# Fitting a minibinder to a Pseudomonas Imm50 family immunity protein

This site on an Imm50 family immunity protein from Pseudomonas poses a mixed chemical problem. Its strands intersperse hydrophobic and charged side chains, while a neighboring loop sets tryptophan and arginine beside glycines. A binder must cover the nonpolar surface without stranding the polar groups.

Target sequence: MSVVRFMNPQALTAMYDEIPSFVGAEVLEVVFKQDGPSIFVRFMTKEKPLKKPSRWPSVYDVVHVQISFGAVEVLSFSKWGRGNIVLETSGFLLDGREGLRLNFENQCRLEFSYDWARVESINYGLIGEP

Starting binder, 63 residues: MKEYNKFEIESNYDGDKIEYTIYADGEVLVVKTFEELEEKVKKAFKSGKYNEIIFRPVKRRRR

Co-folded model of the target and the binder:
Amino acid sequence: MSVVRFMNPQALTAMYDEIPSFVGAEVLEVVFKQDGPSIFVRFMTKEKPLKKPSRWPSVYDVVHVQISFGAVEVLSFSKWGRGNIVLETSGFLLDGREGLRLNFENQCRLEFSYDWARVESINYGLIGEP
Amino acid sequence: MKEYNKFEIESNYDGDKIEYTIYADGEVLVVKTFEELEEKVKKAFKSGKYNEIIFRPVKRRRR
């Protein structure tokens, strides 16, 4: 996700040193909100941070990262289904607005333009639990 | 004040089969293809009725 300019990039760089690509992460949930309009995306990655928060247990399986995008226009969203694993993240420009394209291994594609992006939360997780 | 209206999609799979359950307006509707789901979602989005359209985590169907 280095192609995305976050309002609060330190939420990720404090833990990972650089903004992670999220290639290989699974997208677990997508919420389209009328207010904004906005999109909330929850990624689940096995990439563990270099600087683990002290409150996290020493043993955990995954990291959940929720990211929101504001003032969005959805260009495509197709084939949501089994195994929404990120294959590629691409930035682009459309009519002077920043755009994001997520391509998934299952041929799912999520593509939209936006004005701003925010890291909403970062939490550890265990496989088999929401 | 108006209620906060949600259009929720629960997805379940068993092998290569996936099934979508829609929860909206106090009703439950099941569709078996993404194409049919997409039509429902586009109509829901264009209606302006729903504050959120939610694609919940995809689940393996239990037997």

At the start, binder strand 4 made backbone hydrogen bonds to target Val30 and Phe32, while binder helix 1 and strands 1 and 2 met the target loop around Trp80. All structures were modeled, and the effects on binding are estimates that have not been tested experimentally. Each mutant was compared with the working design, the best sequence up to that point.

## 1. Phe34→Ser and Ile53→Trp

Together, Phe34→Ser in helix 1 and Ile53→Trp in strand 4 were predicted to impair binding. Phenylalanine had covered target Ser78, Lys79 and Trp80, whereas serine only grazed Arg82. Tryptophan kept the backbone bond to target Phe32 and added side-chain contact, but the binder shifted. Lost aromatic coverage was a plausible cause, although neither swap was isolated. Both were discarded.

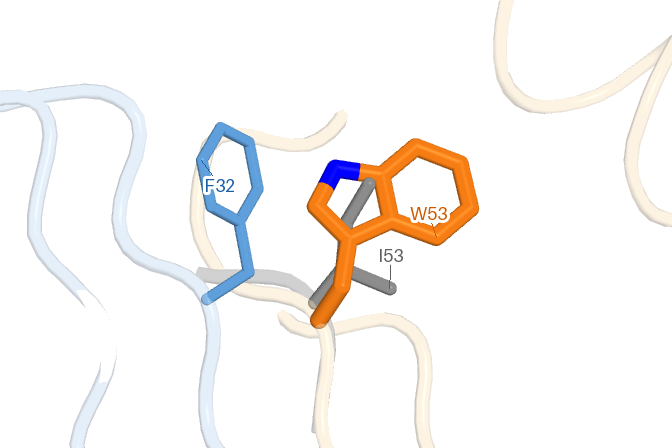
Ile53→Trp, with the old side chain in gray, the new one in orange and target Phe32 in blue. In every panel, a dashed line is a polar contact in that particular model; the text counts only contacts that most of the models share.

## 2. Pro57→Phe

The strand 4 swap Pro57→Phe was predicted to improve binding. Proline had touched target Leu28 but had no amide hydrogen to donate. Phenylalanine formed a backbone hydrogen bond with that residue and also reached target Trp80, Gly81, Gly83 and Asn84. Nearby, binder Lys59 gained a salt bridge to target Glu26. Longer strand pairing and better loop coverage probably both contributed, and this mutant became the working design.

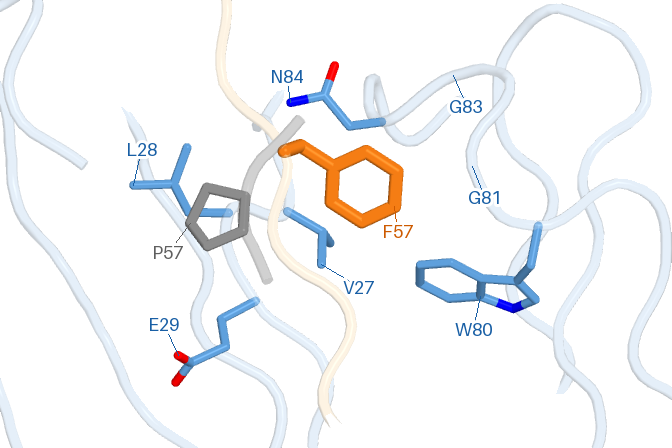
Pro57→Phe among target residues including Leu28, Trp80, Gly81, Gly83 and Asn84.

## 3. Asn51→Phe

Asn51→Phe, in the loop before strand 4, ranked far worse in silico. The backbone bond to target Gln34 survived, but the ring found no new partner, and binder Phe34 lost contact with target Trp80. A hydrophobic ring may have suited this loop poorly, though the contacts did not explain so large a penalty. Asparagine stayed.

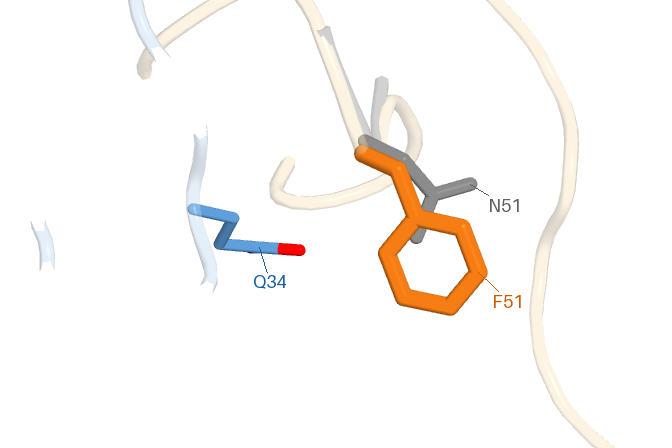
Asn51→Phe beside target Gln34.

## 4. Tyr13→Glu

In strand 1, Tyr13→Glu was expected to hurt binding. Tyrosine had no persistent target contact in the working design, and glutamate merely brushed target Arg82 and Gly83. The interface offered no clear explanation; glutamate's weaker preference for strands may have mattered. The swap was dropped.

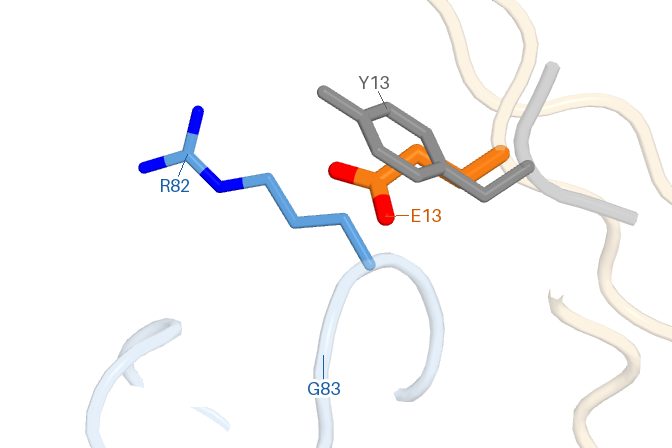
Tyr13→Glu near target Arg82 and Gly83.

## 5. Ile54→His

Ile54→His in strand 4 was predicted to be harmless, with no clear benefit. Isoleucine had rested against target Glu29 and Val31. Histidine kept the valine contact and hydrogen-bonded to the glutamate, but salt bridges from binder Glu52 to target Lys33 and from binder Arg56 to target Glu29 disappeared. Gains and losses apparently balanced, and isoleucine was retained.

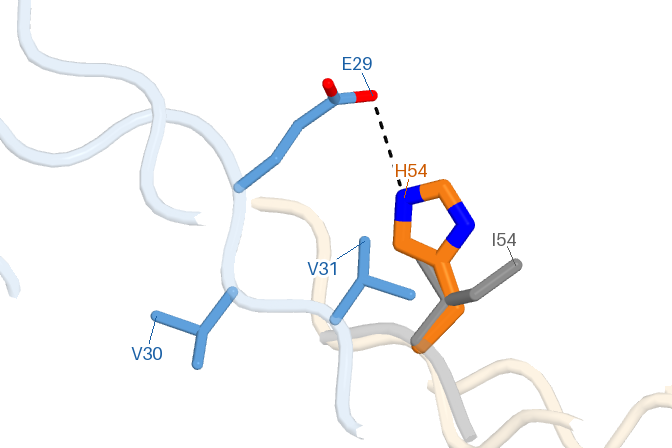
Ile54→His opposite target Glu29, Val30 and Val31.

## 6. Asn51→His

The loop swap Asn51→His left predicted binding about the same. Histidine preserved the backbone bond to target Gln34 and added nothing else. Its tolerance suggested that phenylalanine's difficulty here involved more than simply having a ring. The working design was unchanged.

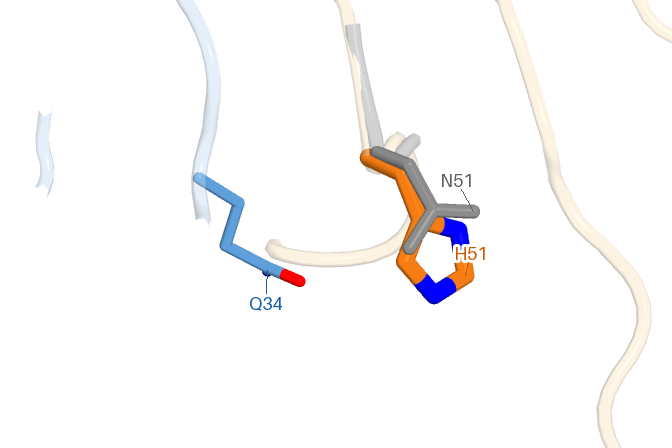
Asn51→His next to target Gln34.

## 7. Asn51→Gln

With Asn51→Gln, the mutant ranked about level with the working design in silico. The longer amide added a hydrogen bond to target Gln34 alongside the existing backbone bond. Such bonds often yield little when they merely replace bonds to water, which may have applied here. The swap was not adopted.

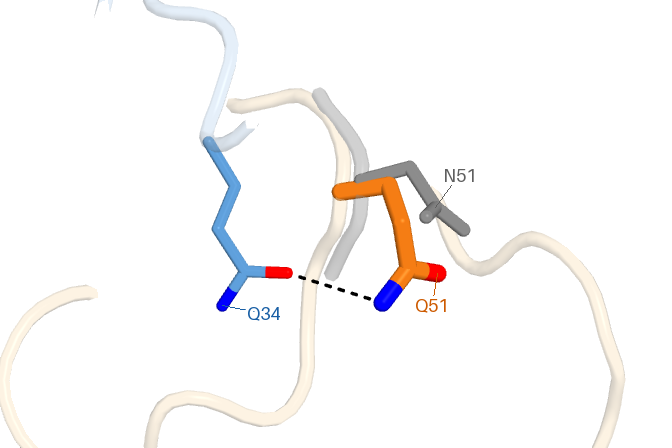
Asn51→Gln alongside target Gln34.

## 8. Phe57→Tyr

Phe57→Tyr, which added a hydroxyl to the strand 4 ring, underperformed in silico. The backbone bond to target Leu28 remained, but the side chain left target Leu28, Trp80, Gly81, Gly83 and Asn84 for Glu26 and Arg82. The hydroxyl was probably hard to accommodate where the plain ring had sat, and phenylalanine was kept.

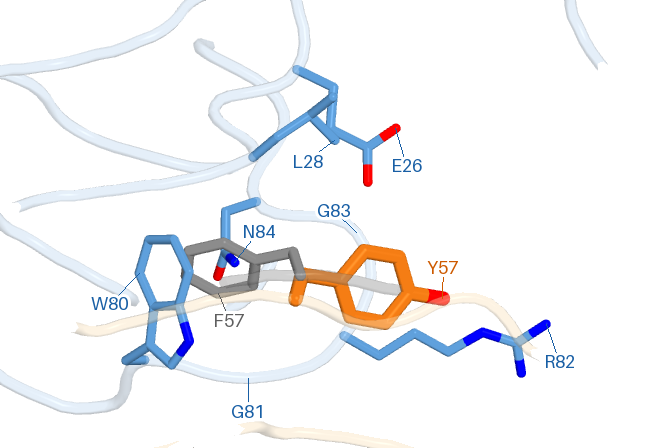
Phe57→Tyr with target residues including Glu26, Leu28, Trp80 and Arg82.

## 9. Phe57→Glu

At the same position, Phe57→Glu was predicted to be harmful. Glutamate retained the backbone pairing and hydrogen-bonded to target Asn84 and the Gly83 backbone. However, it gave up the ring's packing against target Leu28 and Trp80 and brought negative charge close to target Glu26. The new bonds apparently could not repay those costs, and the mutant was set aside.

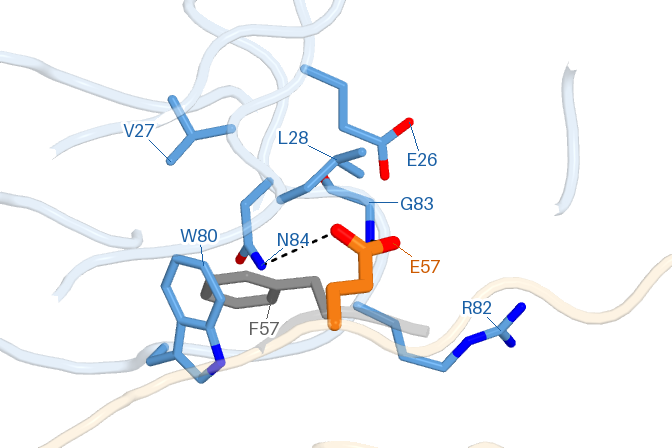
Phe57→Glu amid target residues including Glu26, Leu28, Trp80, Gly83 and Asn84.

## 10. Ile53→Phe

Ile53→Phe in strand 4 ranked worse in silico. The ring added contact with target Phe32 while the backbone bond persisted. Yet binder Phe45 lost its own contact with that residue, and binder Gly48 lost its backbone hydrogen bond to target Gln34. The new side chain seemed to displace useful neighbors, and isoleucine remained.

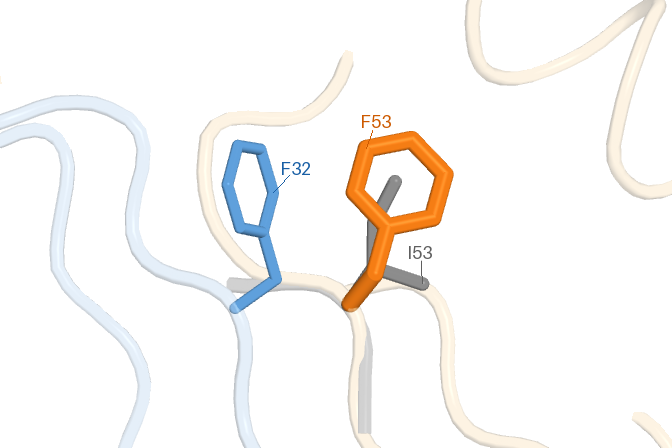
Ile53→Phe against target Phe32.

## 11. Tyr13→Glu and Ile54→His

Combining Tyr13→Glu and Ile54→His, in strands 1 and 4, was predicted to impair binding severely. Glutamate formed a salt bridge with target Arg82, and histidine hydrogen-bonded to target Glu29. Meanwhile, binder Glu52 and Arg56 lost their salt bridges, and binder Phe34 parted from target Trp80. These losses may have contributed, but did not fully explain why the pair fared worse than either swap alone. Neither was kept.

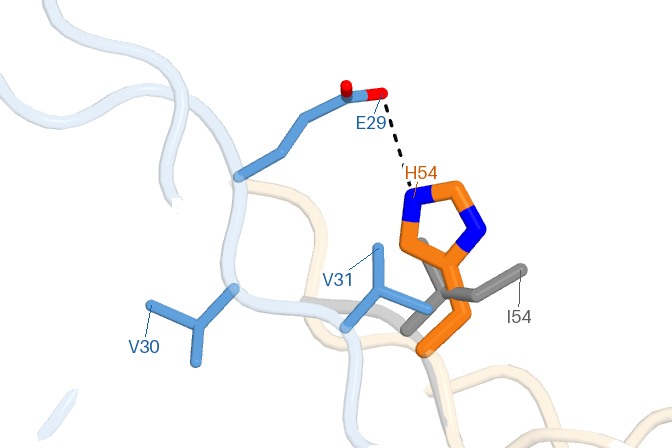
Ile54→His in the double mutant, with target Glu29, Val30 and Val31.

## 12. Ile53→Leu

Ile53→Leu, an exchange of isomers, was expected to hurt. Leucine kept the backbone bond and leaned against target Phe32, but binder Gly48 again lost its bond to target Gln34. Since size was unchanged, shape was the likelier issue: isoleucine branches at its β-carbon, which favors a strand conformation. The working design stood.

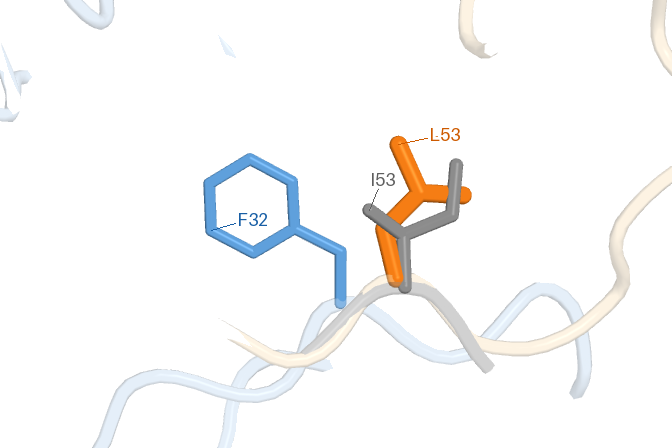
Ile53→Leu beside target Phe32.

## 13. Phe45→Trp

The helix 1 mutant Phe45→Trp underperformed in silico. Phenylalanine had touched only target Phe32; tryptophan also reached target Lys33, Gln34 and Pro37, with a backbone hydrogen bond to Gln34. However, binder Gly48 lost its bond to that glutamine, and binder Phe57 lost contact with target Asn84. The larger ring may have disturbed the surrounding fit, and it was not carried forward.

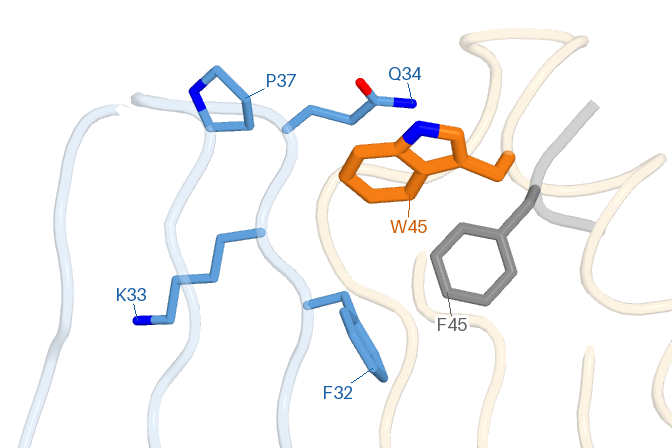
Phe45→Trp with target Phe32, Lys33, Gln34 and Pro37.

## 14. Ile53→Met and Arg56→Ala

The strand 4 pair Ile53→Met and Arg56→Ala was predicted to be very harmful. No reliable bound arrangement emerged, so new contacts could not be assigned. Isoleucine had paired with the backbone of target Phe32, and arginine had formed a salt bridge with target Glu29. Losing β-branching, charge or both might have been responsible. Both swaps were rejected.

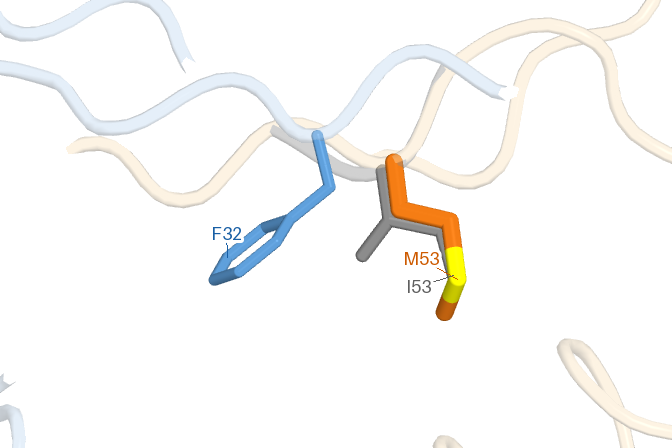
Ile53→Met shown with target Phe32.

## 15. Ile18→Leu and Phe34→Trp

Ile18→Leu in strand 2 and Phe34→Trp in helix 1 were jointly expected to help. Leucine touched target Gly81 as well as Arg82, and tryptophan extended the old ring's coverage of target Lys79 and Trp80 to Phe77 and Ser78. Binder Ser11 and Tyr20 gained hydrogen bonds to target Trp80, while binder Tyr13 settled against target Arg82. Fuller enclosure of the loop probably explained the gain, though neither swap could be credited alone. This mutant became the working design.

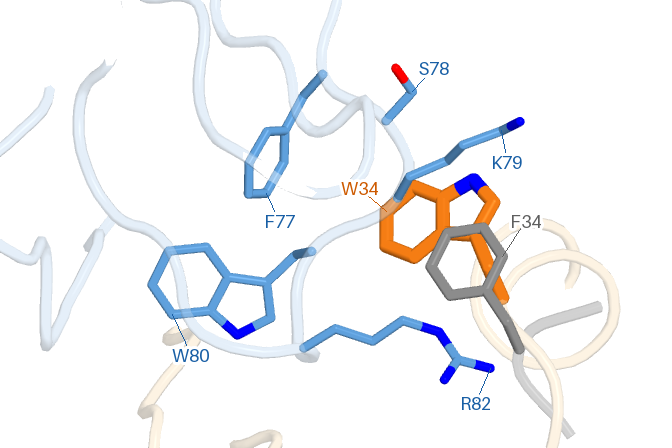
Phe34→Trp with target Phe77, Ser78, Lys79, Trp80 and Arg82.

## 16. Tyr13→Glu

On this new background, Tyr13→Glu ranked worse in silico. Tyrosine had been lying against target Arg82; glutamate kept that contact and added a salt bridge, while binder Phe57 lost its packing against target Leu28. Glutamate had now been disfavored with and without the bridge, suggesting that tyrosine better supported the strand or the overall fit. Tyrosine was retained.

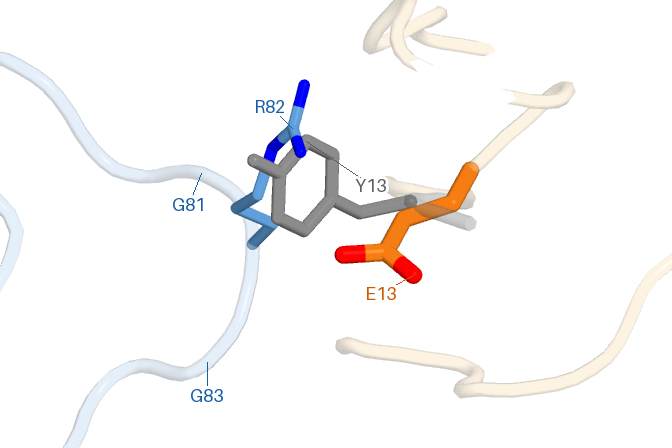
Tyr13→Glu beside target Gly81, Arg82 and Gly83.

## What the target asks of a binder

The best design carried Ile18→Leu, Phe34→Trp and Pro57→Phe. It ranked far better than the start in silico, and its interface was predicted with confidence.

Final sequence: MKEYNKFEIESNYDGDKLEYTIYADGEVLVVKTWEELEEKVKKAFKSGKYNEIIFRFVKRRRR

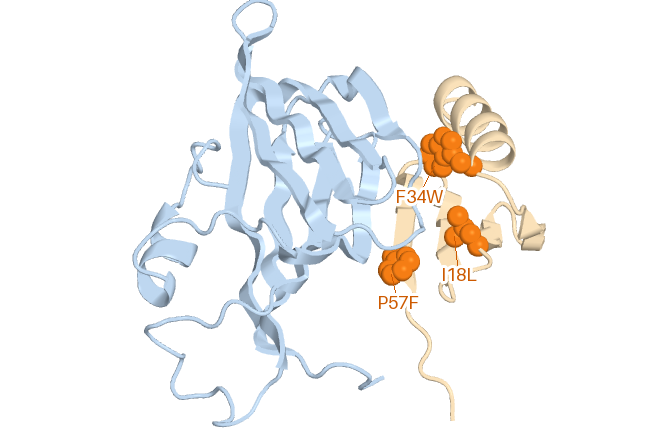
The final complex, with the target in pale blue, the binder in pale orange and side chains that differ from the start as orange spheres.

The predictions favored backbone pairing of binder positions 51, 53, 55 and 57 with target Gln34, Phe32, Val30 and Leu28, respectively. Along this stretch they preferred a polar residue at 51, β-branched isoleucine at 53 and phenylalanine at 57, while 54 accepted isoleucine or histidine. Salt bridges from binder Glu52, Arg56 and Lys59 to target Lys33, Glu29 and Glu26 flanked the pairing, though none was tested alone.

Around target Trp80, the favored arrangement combined binder Phe57, the unvaried Phe55 and the jointly introduced Trp34 and Leu18, supported by Ser11, Tyr13 and Tyr20. The predictions argued against glutamate at binder position 13, tryptophan at 45, phenylalanine at 51, leucine or phenylalanine at 53, and tyrosine or glutamate at 57. Overall, they favored extended strand pairing and nonpolar coverage of the target loop over extra contacts that unsettled the existing fit.